# Substitutions at the interface of a nanobody with a DUF6455 protein

The starting design was a nanobody (VHH) modelled against a DUF6455 domain-containing protein from Gemmobacter, with all three CDR loops touching the target. All structures and outcomes described here came from computation, and none was measured in the laboratory.

Target sequence: MLANPRTQAHIQLMTRMARVVGADLDHLGDAEWSVALERCCACANPGSCEDWLDDNSDGAPQPPRFCPNRKLMTAAAG

Starting nanobody sequence: QVQLVESGGSLVQPGGSLRLSCAASGRTSDLIYMGWFRQAPGKEREFVAAINWSRGRTNYADSAKGRFTLSRDNTKNTVYLQMNSLKPDDTAVYYCAAVEYYIRPGLGEFWQYWGQGTQVTVSS

Residues are numbered sequentially along each chain, not by an antibody scheme. In CDR3, Y101 lay against target I11 and Q12, Y102 against target T15, A18 and the D24–D26 loop segment, and R104 against target D30 and W33. Binder E109 and F110 reached the target's N-terminal region. In CDR2, R55 and R57 formed salt bridges with target D24 and D26, respectively. Y33 of CDR1 hydrogen-bonded to target D26, while binder D30 and E100 made backbone hydrogen bonds to target R19.

Each design was built on and compared with the best one so far, called the template.

## 1. R55→Y/I103→W

With R55→Y/I103→W, computed binding went down sharply. Binder R55 had paired with target D24, while I103 had only grazed target I11 and W33. The variant could not be placed reliably, so its contacts were unknown. Either the lost charge or the added aromatic bulk could have been responsible.

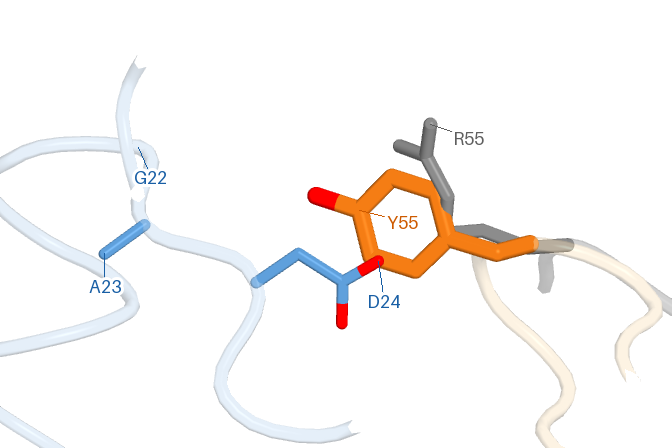
R55→Y laid onto the template's pose near target G22, A23 and D24, with the old side chain gray, the new one orange and target residues blue. Dashes in these pictures mark polar contacts in a single prediction; only those that persist from model to model count as bonds in the text.

## 2. R57→P/Y102→E

The R57→P/Y102→E design came out far behind in the prediction and had no dependable pose. Binder R57 had engaged target D26 and H27, and Y102 had spanned the target surface from T15 to D26. Removing a positive charge and adding a negative one beside an acidic loop was plausibly unfavorable, although the two effects could not be separated.

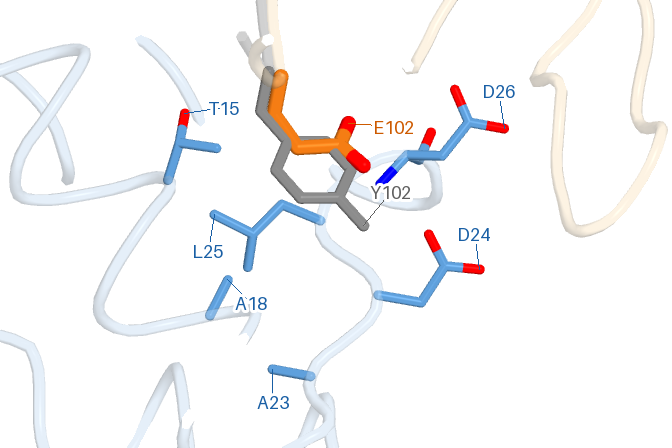
Y102→E overlaid on the template's pose, with target T15, A18 and A23 to D26.

## 3. Y102→I/E109→W

Y102→I/E109→W ranked about level with the template and was not retained. The nanobody adopted a different pose, in which I102 lay against target T15 and R19 and made a backbone hydrogen bond to Q12. Binder position 109 left target M1 and merely brushed R19. Because the whole arrangement changed, the tie did not show that isoleucine could fill the tyrosine's role.

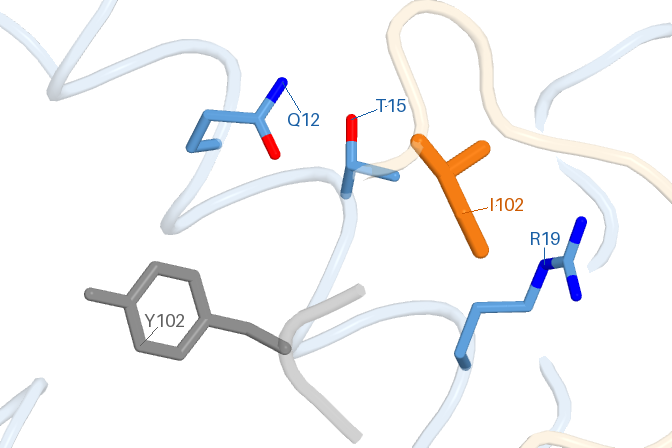
Y102→I with the old binder laid onto the new pose, beside target Q12, T15 and R19.

## 4. Y101→N

Computed binding went up with Y101→N, and this design became the template. The asparagine gave up the tyrosine's hydrogen bond to target Q12, but stayed against I11 and Q12 and also reached T15. Elsewhere, binder N52 gained a hydrogen bond to target D26, and E109 gained contact with target L2 and A3. The smaller side chain may have let the nanobody settle more closely against the helix.

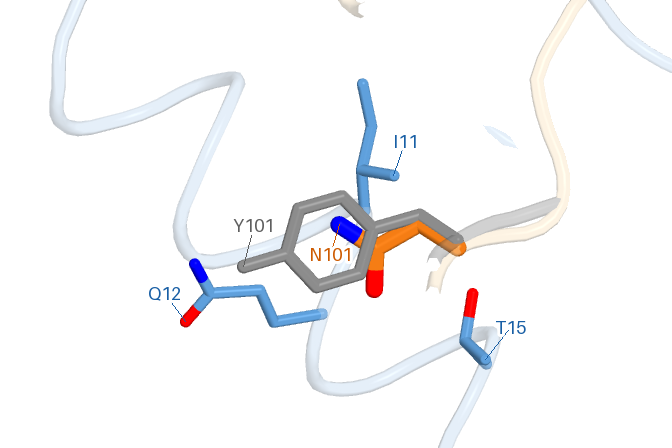
Y101→N beside target I11, Q12 and T15.

## 5. R55→G/F110→I

R55→G/F110→I left predicted binding essentially unchanged, and the template stood. Glycine lost the salt bridge to target D24. Binder F110 had rested on target A3, I11 and W33, whereas isoleucine only skimmed L2, A3 and Q8. Binder Y102 also exchanged its backbone hydrogen bond to target W33 for packing. Neither replaced side chain appeared indispensable, though opposing effects might have cancelled.

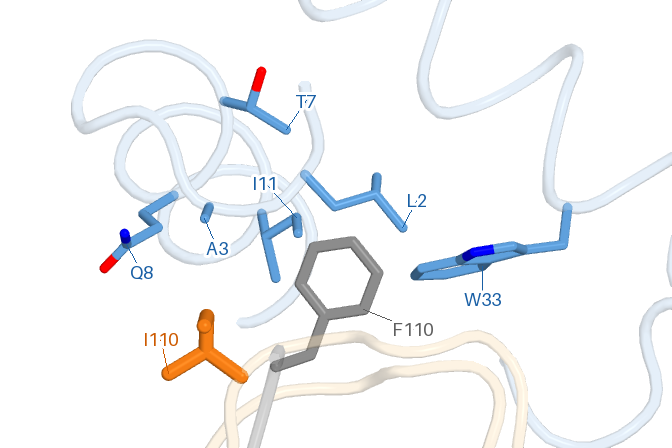
F110→I among target L2, A3, T7, Q8, I11 and W33.

## 6. N101→K/E109→G

The design carrying N101→K/E109→G ranked lower. Its pose shifted, leaving K101 in only faint contact with target Q12, where asparagine had fitted against I11, Q12 and T15. Binder G109 kept none of the glutamate's contacts with target M1, L2 and A3. A long lysine may have fitted the helix poorly, or glycine may have loosened CDR3.

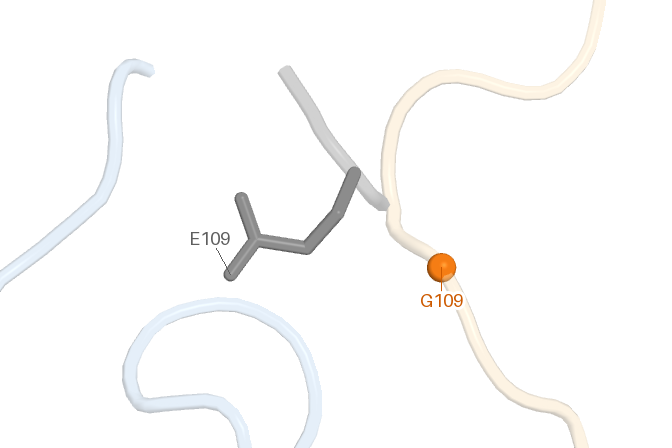
E109→G with the old binder laid onto the new pose and no target residue near enough to draw.

## 7. G106→S

G106→S made no appreciable difference to computed binding, so the template was kept. Neither residue touched the target consistently. Contacts between binder Y102 and target D24, and between binder E109 and target A3, disappeared without evident cost.

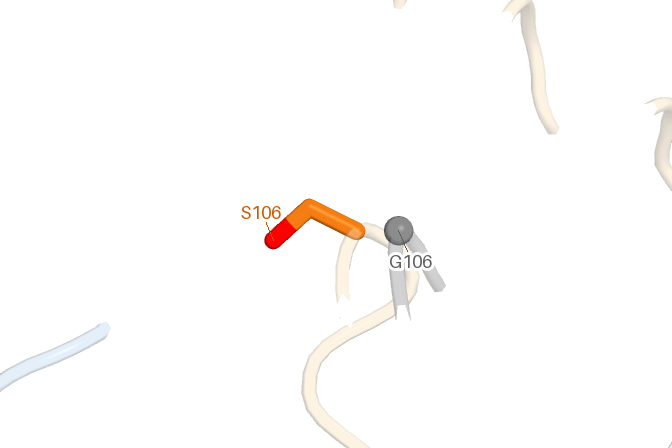
G106→S, with no target residue within drawing range.

## 8. I32→S/Y102→H

Predicted binding fell steeply with I32→S/Y102→H, and no trustworthy pose emerged. Binder I32 had been marginal to the interface, near target T15 and R19, whereas Y102 had packed broadly between helix and loop. The smaller, more polar histidine may have covered that surface poorly, but a contribution from serine could not be excluded.

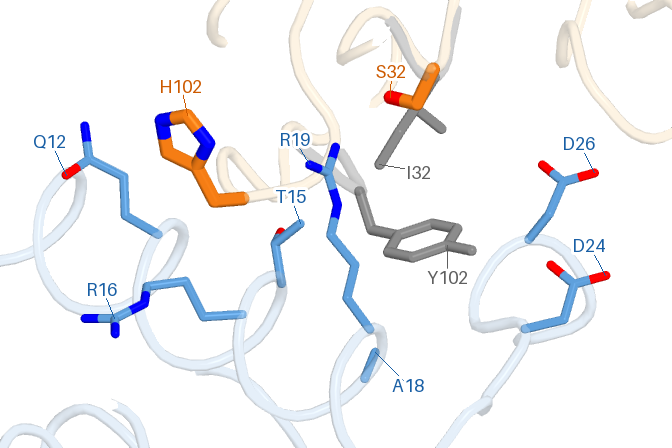
Y102→H and I32→S on the template's pose, with target residues including T15, A18, R19 and D26.

## 9. N52→S/Y102→N

N52→S/Y102→N ranked far below the template, with its placement on the target unresolved. Binder N52 had hydrogen-bonded to target D26, which Y102 also touched. Shortening both side chains may have withdrawn support from that loop, and asparagine offered no aromatic face for target T15 and A18.

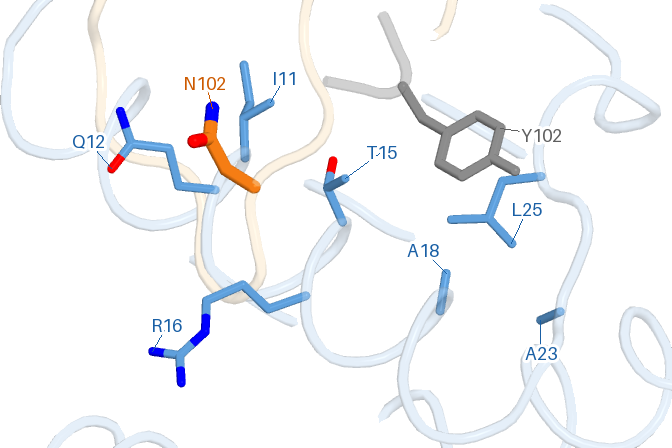
Y102→N on the template's pose, with target residues including T15, A18, A23 and L25.

## 10. R55→G/R57→P

The R55→G/R57→P pair came out behind in the prediction. The salt bridges to target D24 and D26 were lost, as was the hydrogen bond to H27, and proline scarcely reached D26. Binder N52 also stopped packing against target D26. Since R55→G had been tolerated in design 5, albeit with another partner, the loss of R57 was the likelier cause.

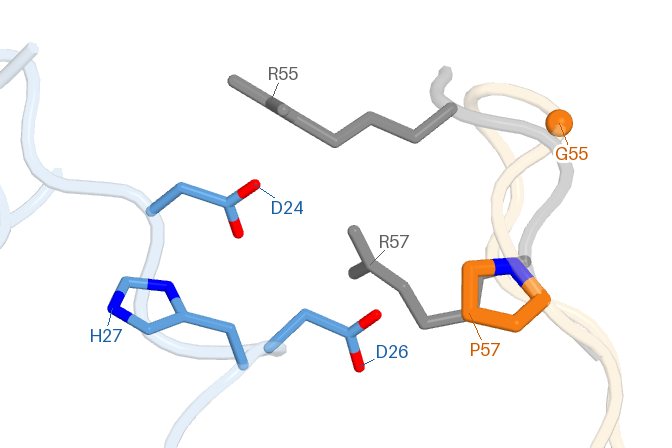
R57→P and R55→G opposite target D24, D26 and H27.

## 11. R55→G/N101→D

With R55→G/N101→D, computed binding dropped by a wide margin, and the complex could not be modelled with confidence. Aspartate resembles asparagine in size, but would have brought a charge against target I11, Q12 and T15, none of which could neutralize it. This was a plausible cost, although the salt bridge from binder R55 to target D24 was removed at the same time.

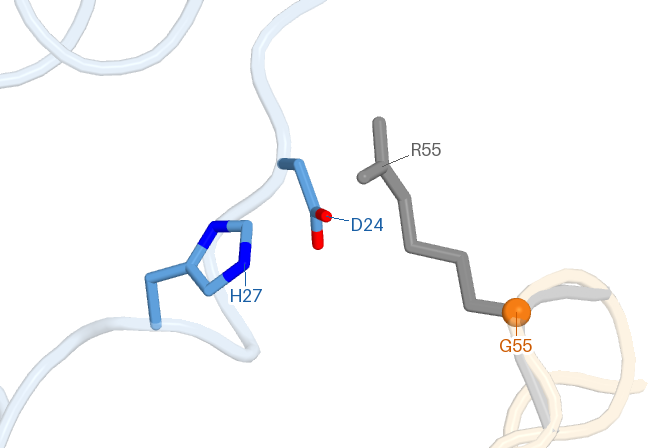
R55→G superimposed on the template's pose, near target D24 and H27.

## 12. R55→S/G106→S

R55→S/G106→S came out ahead in the prediction, and both substitutions were carried forward. Binder S55 gave up the salt bridge to target D24 and only grazed D26, S106 made no lasting contact, and binder D30 ceased packing against target R19. These contacts did not explain the gain. G106→S alone had been neutral on the same template, which pointed to S55 or to the combination.

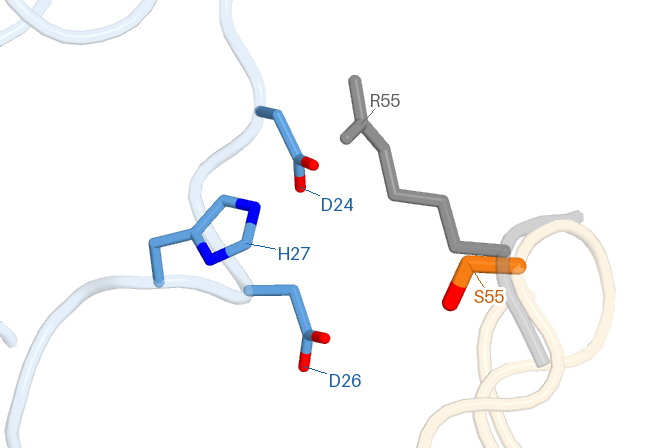
R55→S with target D24, D26 and H27.

## 13. I32→T/I103→Q

The I32→T/I103→Q design ranked much lower and yielded no reliable pose. In the template, I32 lay against target R19, while I103 made only glancing contact with target I11 and W33. Both substitutions put polar groups in place of hydrocarbon, so one or both isoleucines may have helped to hold the binder's loops in shape.

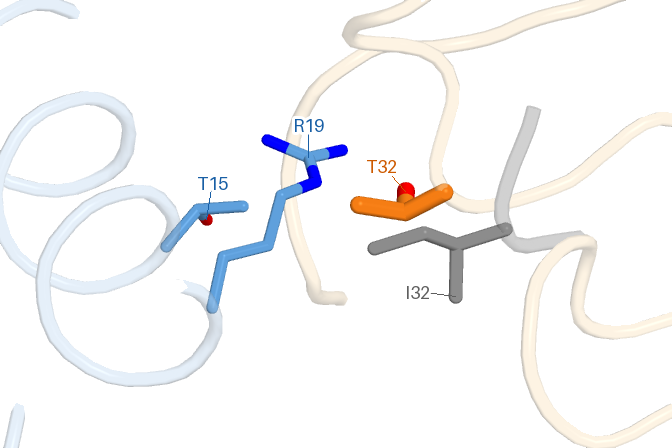
I32→T beside target T15 and R19.

## 14. V99→T/P105→L

V99→T/P105→L raised computed binding and gave the new template. Neither position contacted the target steadily before or after. Packing was even lost between binder N52 and target D26, and between binder Y102 and target D24, so the contacts offered no explanation. An effect on CDR3 conformation was possible, but could not be assigned to either substitution.

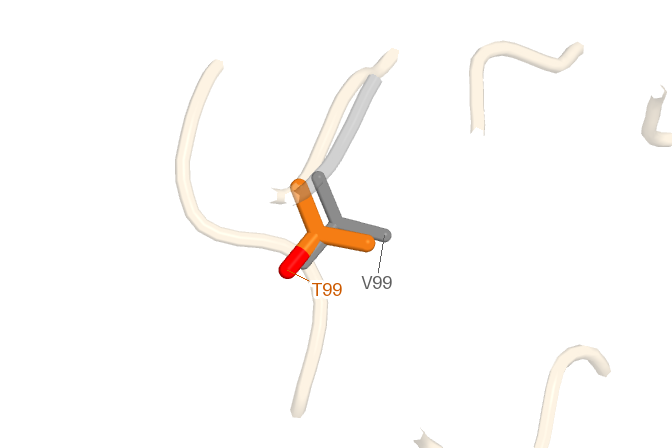
V99→T, with no target residue close enough to be shown.

## 15. R57→E/R104→V

R57→E/R104→V fell far behind in the prediction, without a credible pose. Binder R57 had formed a salt bridge with target D26 and a hydrogen bond with H27. Binder R104 had done likewise with target D30 and S34 while lying against W33. Glutamate would be expected to repel target D26, and valine could supply neither the charge nor the reach of arginine.

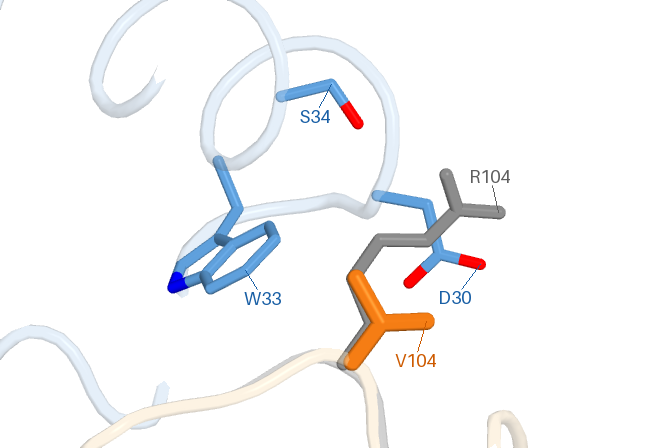
R104→V placed on the template's pose, with target D30, W33 and S34.

## 16. D30→N/N52→G

Computed binding went down with the binder substitutions D30→N/N52→G. N30 kept the backbone hydrogen bond to target R19 and rested against that residue, but the neutral amide could not preserve the salt bridge. G52 lost a slight contact with target D26. The missing charge pair was a reasonable explanation, though glycine may also have made CDR2 more flexible.

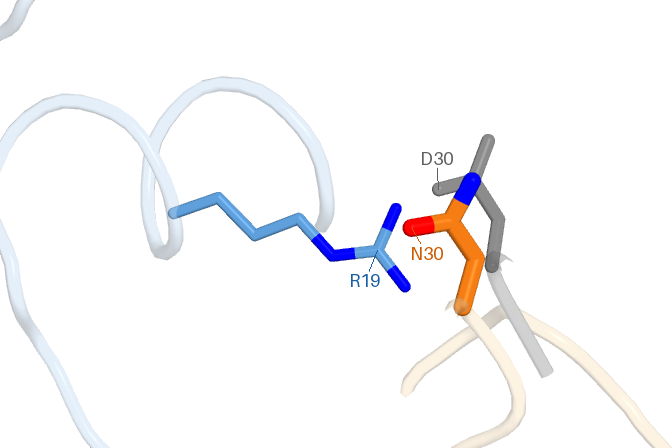
Binder D30→N next to target R19.

## 17. Y102→L

Y102→L ranked far lower than the template. Leucine preserved the backbone hydrogen bonds to target T15 and W33 and still lay against T15, but no longer reached A18, L25 or D26. Binder E100 also lost its backbone hydrogen bond to target R19. This single substitution suggested that hydrophobicity alone was insufficient, and that the tyrosine's long, flat side chain served to bridge helix and loop.

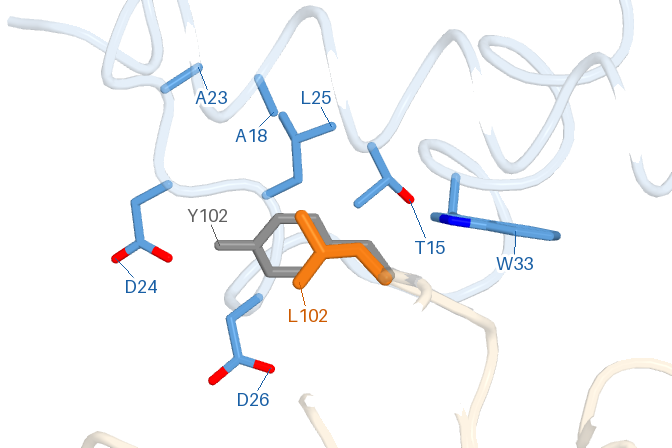
Y102→L surrounded by target T15, A18, A23 to D26 and W33.

## 18. N101→H/R104→Y

With N101→H/R104→Y, predicted binding declined greatly, and the nanobody's position became uncertain. Histidine put a ring where the compact N101 had fitted against target I11, Q12 and T15. Tyrosine might have packed against target W33, but could not reproduce the salt bridge from binder R104 to target D30. Either change could have accounted for the decline.

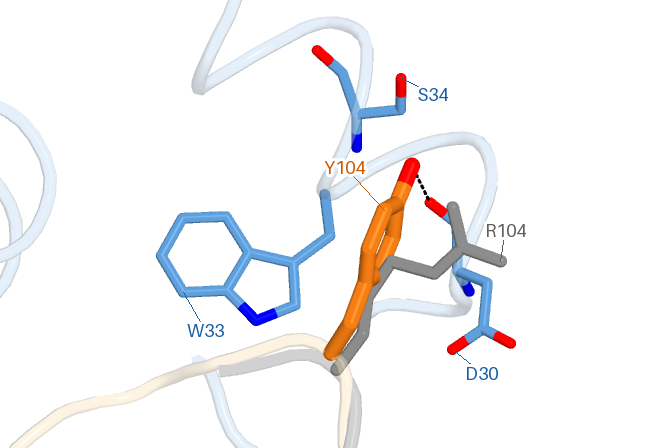
R104→Y laid onto the template's pose beside target D30, W33 and S34.

## The final design and the preferences of the target

The best design was design 14, which carried R55→S/V99→T/Y101→N/P105→L/G106→S. It ranked far above the starting nanobody, and its interface was predicted with moderate confidence.

Final nanobody sequence: QVQLVESGGSLVQPGGSLRLSCAASGRTSDLIYMGWFRQAPGKEREFVAAINWSSGRTNYADSAKGRFTLSRDNTKNTVYLQMNSLKPDDTAVYYCAATENYIRLSLGEFWQYWGQGTQVTVSS

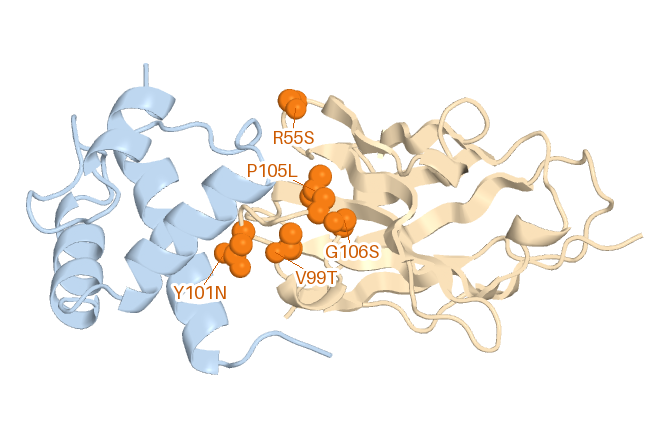
The whole final complex, with the target pale blue, the binder pale orange and the side chains that differ from the start as orange spheres.

The predictions favored a CDR3 with tyrosine at 102, spanning target T15, A18, L25 and D26, and a compact, neutral asparagine at 101, against target I11, Q12 and T15. Single substitutions supported both preferences. Around this center they favored complementary charges: binder R57 at target D26, binder R104 at target D30, and binder D30 at target R19, although that evidence came from paired substitutions. Binder Y33, E100, E109 and F110 completed the interface. Serines at 55 and 106, and threonine at 99 with leucine at 105, were favored as pairs despite little or no target contact.

The predictions argued against replacing binder Y102, whose loss was tolerated only in a design that changed pose. Designs also fared poorly when they put a charged or bulkier residue in place of N101, removed the arginine at 57 or 104, or made I32 and I103 polar together.